# Tuning a minibinder against a YacP-like NYN domain protein

The target is a YacP-like NYN domain protein from Chlamydiota.

Target sequence: MRYFVDGYNLLFHLTKKRNPLRQYRHELITYFANSISSFLDIVLVFDGSDPHEKHSTKHHIDQVEIIYTPMCMTADFYIFEEIQLHKNPAHTTVVSNDQELIIRCRALGAKTLSLTDFLSYIAKKNAKKKRSIVTPAQETSQEIFRLLKIFEDKLKEP

Starting binder: SRRSRRRREGETEEEFRRRRRRRRALRVALRILREGIRSAQEYADANPDADPEEVAVVVAFRLKRAINSAQAYLANN

Predicted starting complex, target first:
Amino acid sequence: MRYFVDGYNLLFHLTKKRNPLRQYRHELITYFANSISSFLDIVLVFDGSDPHEKHSTKHHIDQVEIIYTPMCMTADFYIFEEIQLHKNPAHTTVVSNDQELIIRCRALGAKTLSLTDFLSYIAKKNAKKKRSIVTPAQETSQEIFRLLKIFEDKLKEP
Amino acid sequence: SRRSRRRREGETEEEFRRRRRRRRALRVALRILREGIRSAQEYADANPDADPEEVAVVVAFRLKRAINSAQAYLANN
């Protein structure tokens, strides 16, 4: 199963921030590469902003494929065309909250998931593959509170 | 702290300014961390019926982002 994910749509869902989304691309790619890429075929698609780039560019970090589209092409358009040209669209899944994209891709025979359902699926897959006493959210919470205390203590020093 | 606002005996002007800049940077870094915690809590509160595992992924991501941002700020200031 090949999962096509609108990268900025997912980043907005994860961050609720539109403006600095480019600066969080690396964090998103690292998240997939470190936690789930070994058992899912994921394509993260980002709208490009380089006016000199005429074609989509393809990169890989582990099993995660990263696509940057040219400025004239949206991530939605790229995903739709990739599915339209696919030999077996039933082996593709579009991950998006955009209902127009979902409807169009489903008409081509692709499977579809909301961002919420996709994140839930990933979290369940990670739980089955990794035995851990402490969840990733608990680990990150412990880290942030440790840093808070360190910084607060440093501000109390003369 | 009031103590940090005054130049100390034996402290050069450059040492004083550096100490004040570092303390200011620490205050900004703390603000970044606290905003990240608030943002993660707001997501959880706004989505009480969401799948707990999805909420955990979003919370972990927002907290990790805040950590990375605060540390990057301190490294550059």

Every structure and binding effect described here comes from computation, not measurement.

## 1. R to E at position 62

Does R to E at position 62, in the binder's second helix, raise predicted binding? It doesn't; it lowers it.

Arginine hydrogen-bonds to the backbone of target L14 and rests against L14 and K16. Glutamate bonds to target N19 instead. Although this removes a positive charge near K16, the lost contacts seem to matter more.

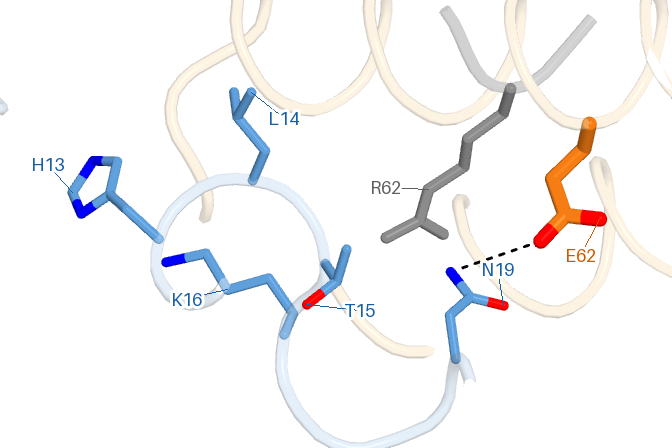
R to E at position 62, with the old side chain gray, the new one orange and target H13, L14, T15, K16 and N19 blue. Throughout, dashed lines are the polar contacts of just the one model drawn; the discussion ignores those that don't recur across predictions.

## 2. F to V at position 61

Does F to V at position 61 bring stronger binding than the running best? No, modelled binding weakens.

This second-helix phenylalanine lies against target L14, T15, E27 and L28. The variant cannot be placed reliably, but valine is plausibly too small to span that patch.

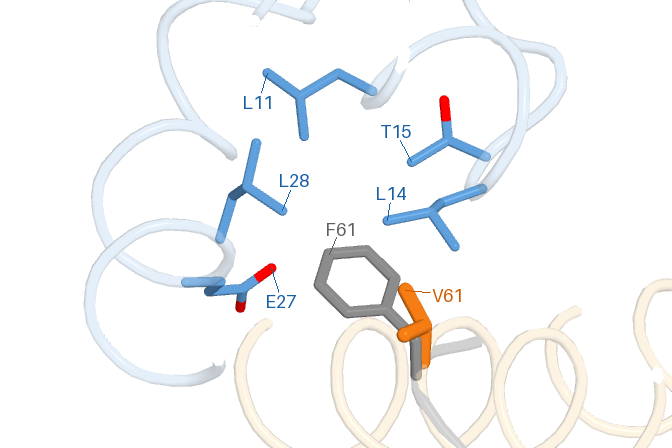
F to V at position 61, overlaid on the earlier pose beside target L14, T15, E27 and L28.

## 3. R to A at position 65

Which is predicted to bind more tightly, the running best or the variant with R to A at position 65? The variant, which becomes the running best.

From the second helix, arginine bonds to the backbone of target T15 and touches K17, Y24 and E27. Alanine keeps only the Y24 contact. Relief from repulsion by the positive K17 may outweigh those losses.

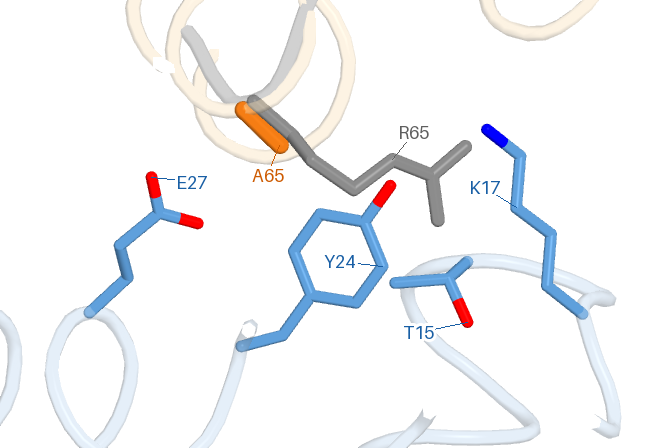
R to A at position 65, with target T15, K17, Y24 and E27.

## 4. R to L at position 27

Does R to L at position 27 make this a weaker binder? No, computed binding is essentially unchanged, and R27 stays.

Both side chains lean on target L155 from the first helix, so arginine's carbon stem may already supply what leucine offers.

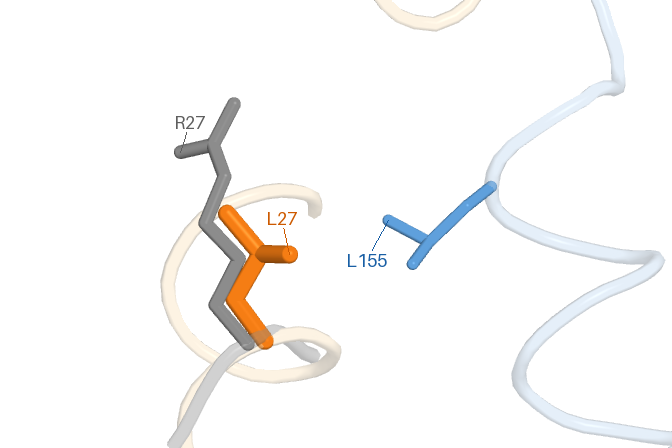
R to L at position 27, beside target L155.

## 5. L to Y at position 33

Is L to Y at position 33 a help, a hindrance or neither? A large hindrance to predicted binding.

This first-helix leucine nestles among target I144, L147, L148 and F151. Tyrosine keeps only I144, while binder A29 and L30 lose contact with target F151. The bigger, polar-tipped ring probably disrupts a close hydrophobic fit.

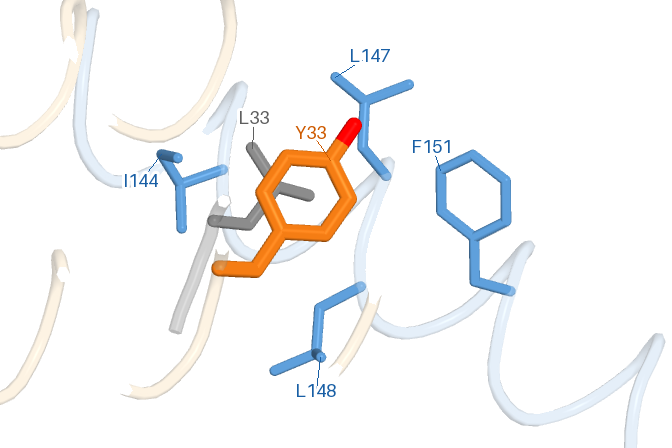
L to Y at position 33, with target I144, L147, L148 and F151.

## 6. R to I at position 62

Is binding diminished with R to I at position 62? Yes, it is predicted to fall sharply.

In the running best, arginine bonds to the backbone of target H13 and L14. The variant has no dependable pose. Isoleucine's side chain, like glutamate's, cannot donate such hydrogen bonds, which may explain both setbacks.

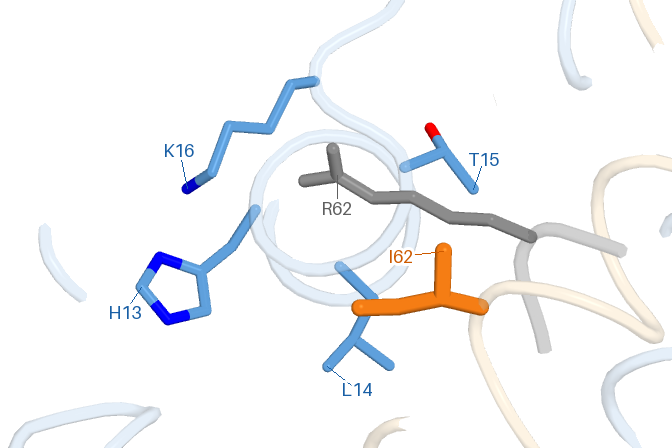
R to I at position 62, with target H13, L14, T15 and K16.

## 7. L to E at position 74

Does L to E at position 74 raise binding? It doesn't; modelled binding is about flat, so L74 remains.

Near the end of the second helix, glutamate preserves leucine's contact with target F151 and adds a salt bridge to K154. The cost of drawing charges away from water may cancel that gain.

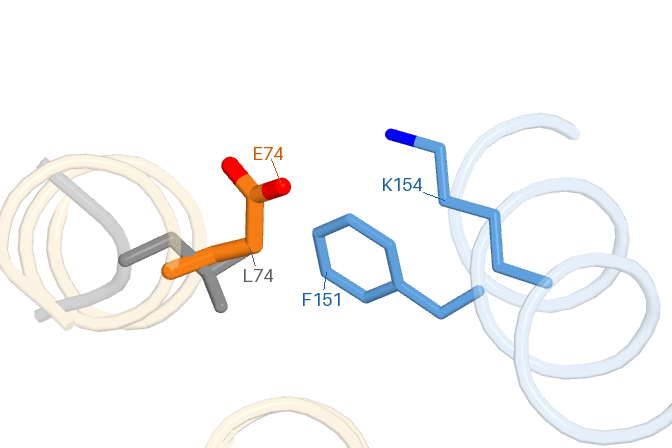
L to E at position 74, with the old binder overlaid on the new pose beside target F151 and K154.

## 8. L to A at position 30

Does L to A at position 30 strengthen binding? No, the prediction roughly matches the running best, which keeps L30.

This first-helix leucine touches target L148, F151 and E152, whereas alanine only grazes the first two. Target L148 also gains contact with binder R34 and loses it with I37. Bulk at position 30 appears dispensable.

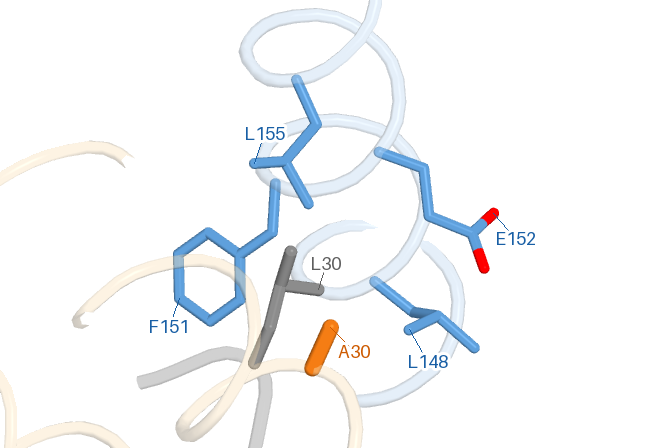
L to A at position 30, with target L148, F151, E152 and L155.

## 9. V to M at position 58

Compare V to M at position 58 with the running best: which is expected to bind more tightly? The running best, by a wide margin.

This second-helix valine only brushes target H13, L14 and L119. Methionine may be too long for the space, though the variant's placement is too uncertain to confirm it.

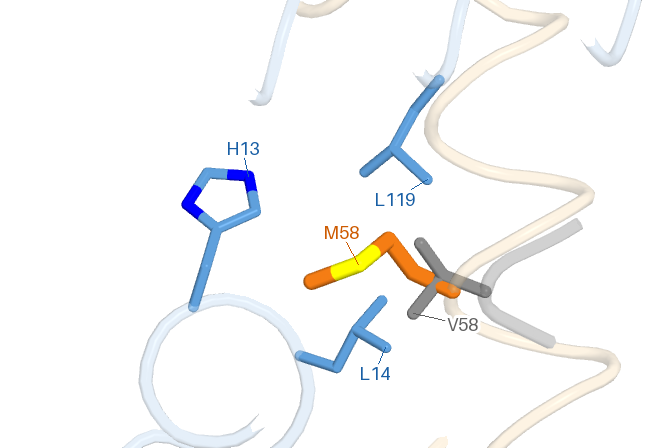
V to M at position 58, with target H13, L14 and L119.

## 10. F to N at position 61

Does F to N at position 61 make a weaker binder? Yes, it is predicted to be far weaker.

Phenylalanine here contacts target L11, L14, T15, E27 and L28, and no trustworthy pose emerges with asparagine. Together with the valine variant, this suggests that the leucine-rich patch needs a large, mostly nonpolar partner.

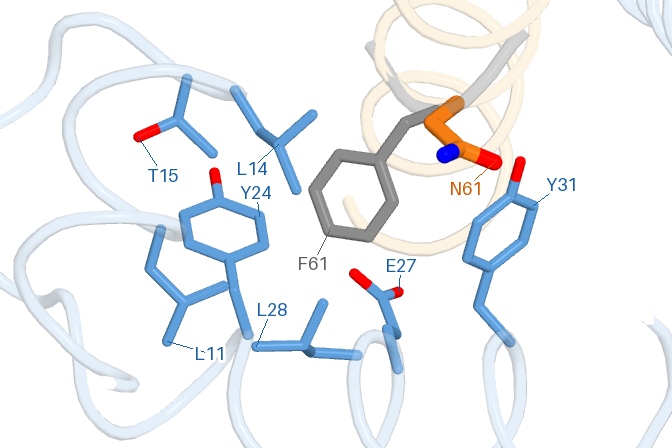
F to N at position 61, overlaid on the earlier pose near target L11, L14, T15, E27 and L28.

## 11. E to G at position 53

What is the verdict on E to G at position 53: help, hindrance or neither? A help to computed binding, so G53 joins A65 in the running best.

Early in the second helix, glutamate rests on target A123, which glycine hardly reaches. Binder D51 also loses a salt bridge to target K124. These contacts do not explain the improvement.

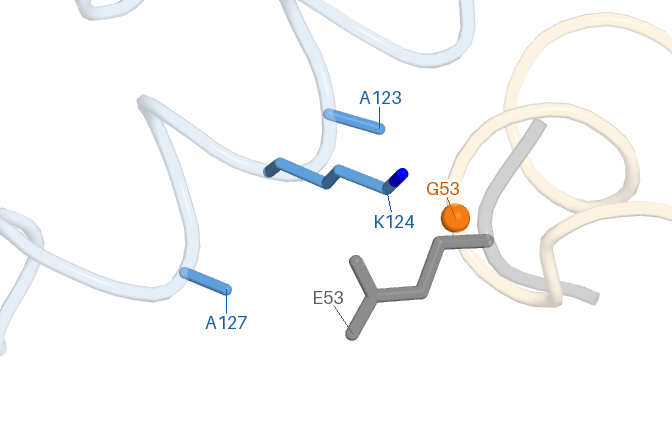
E to G at position 53, with target A123, K124 and A127.

## 12. A to D at position 60

Does binding diminish with A to D at position 60? No, predicted binding is enhanced, and the substitution is carried forward.

This second-helix alanine touches target P136 and A137. Aspartate keeps both and adds hydrogen bonds to target Y31 and T140, whose hydroxyl groups suit a carboxylate. Those bonds probably drive the gain, although nearby contacts also shift, with binder V57 settling against target L119 and A123.

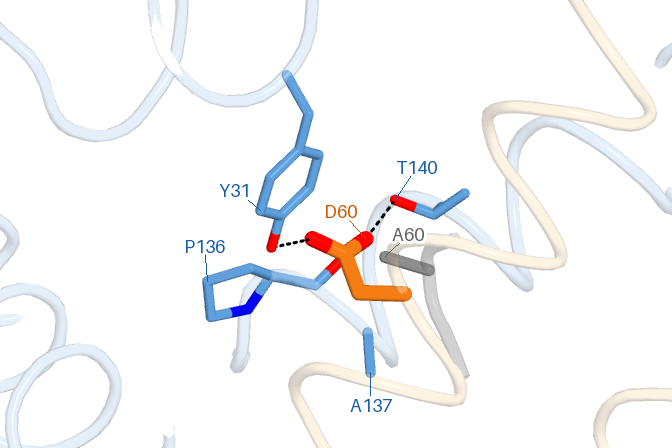
A to D at position 60, with target Y31, P136, A137 and T140.

## 13. K to Q at position 64

Does K to Q at position 64 improve binding? It doesn't; computed binding stays about level, and K64 is retained.

Both side chains lie against target Y31 and T140 from the second helix, suggesting that the positive charge contributes little.

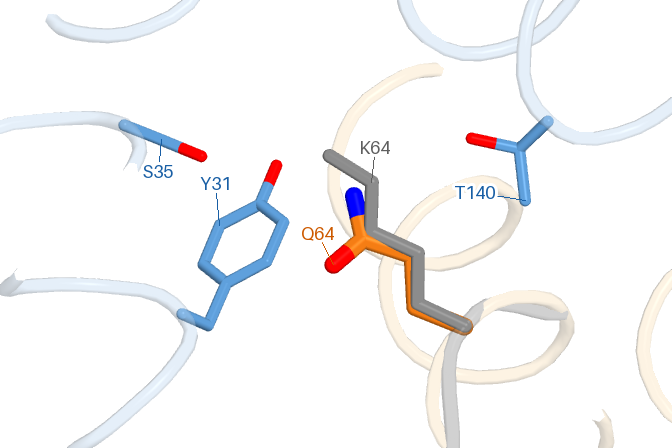
K to Q at position 64, with target Y31, S35 and T140.

## 14. L to V at position 74

Does L to V at position 74 bring stronger binding? No, expected binding is much like that of the running best, which keeps its leucine.

Valine touches target F151, as leucine and glutamate do. This contact seems undemanding about size or charge.

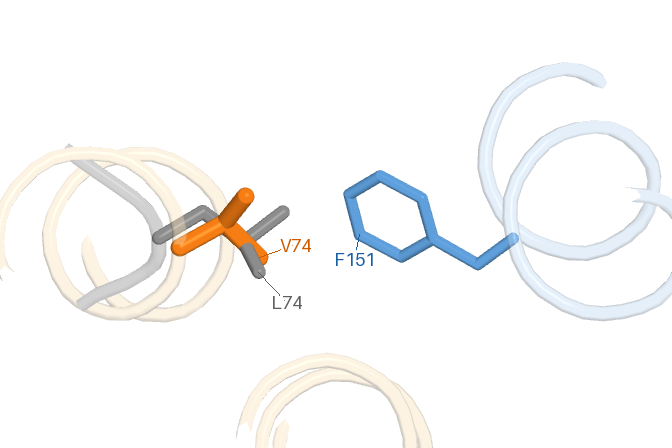
L to V at position 74, beside target F151.

## 15. F to Y at position 61

Which binds more tightly, the variant with F to Y at position 61 or the running best? Neither; their predictions look equivalent, so F61 stays.

Tyrosine preserves the contacts with target L14, E27, L28 and Y31, adding one with T15 and a hydrogen bond to the Y24 backbone. The aromatic ring, missing from valine and asparagine, appears to be what counts.

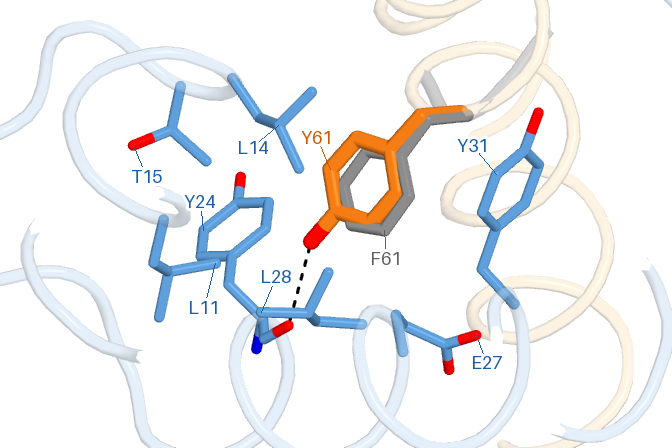
F to Y at position 61, with target L14, T15, Y24, E27, L28 and Y31.

## 16. V to E at position 57

Does V to E at position 57 weaken the binder? Yes, modelled binding drops, and V57 is kept.

This second-helix valine sits against target Y31, L119 and A123. Glutamate retains the latter two and hydrogen-bonds to target Y31 and N126. Those bonds may not repay the cost of placing a charge beside nonpolar residues and near the binder's negative D60.

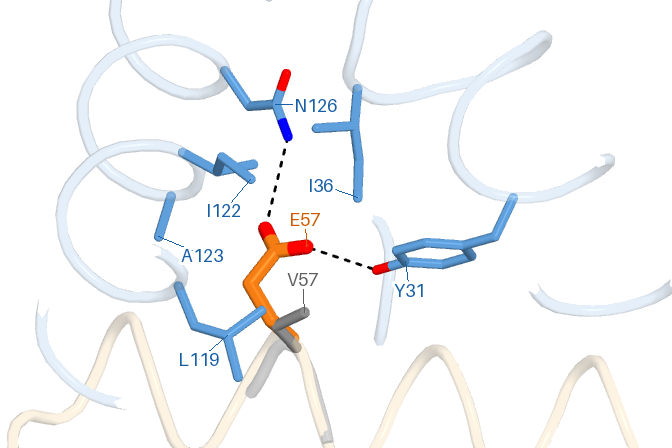
V to E at position 57, with target Y31, L119, A123 and N126.

## What this target wants from a binder

The best design combines R to A at position 65, E to G at position 53 and A to D at position 60. It is predicted to bind far better than the starting binder, with a confidently modelled interface.

Final binder: SRRSRRRREGETEEEFRRRRRRRRALRVALRILREGIRSAQEYADANPDADPGEVAVVVDFRLKAAINSAQAYLANN

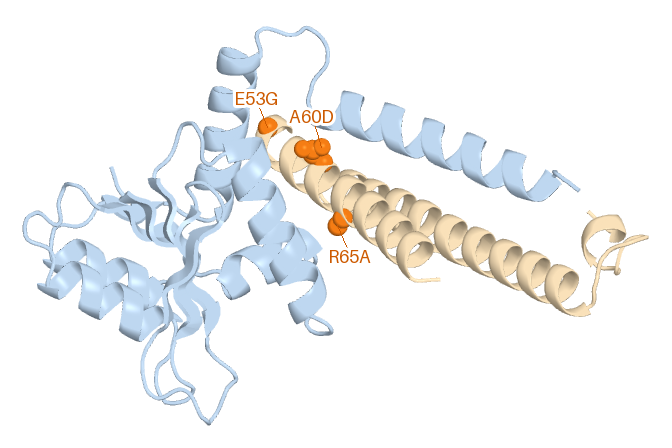
The final complex, with the target pale blue, the binder pale orange and side chains that differ from the start as orange spheres.

On the binder's first helix, the predictions favor leucine at position 33, fitted against target I144, L147, L148 and F151. On the second, they favor an aromatic ring at 61, arginine at 62 to bond with the target backbone, and aspartate at 60 to meet target Y31 and T140. Around these, they prefer compact valines at 57 and 58, glycine at 53 and alanine at 65. Binder positions 27, 30, 64 and 74 tolerate the substitutions tried, without clear benefit.

The predictions argue against tyrosine at 33, glutamate at 57, methionine at 58, and giving up the ring at 61 or the arginine at 62. An extra polar contact is no guarantee of progress: new ones accompany better predicted binding at 60, little change at 61 and 74, and a decline at 57.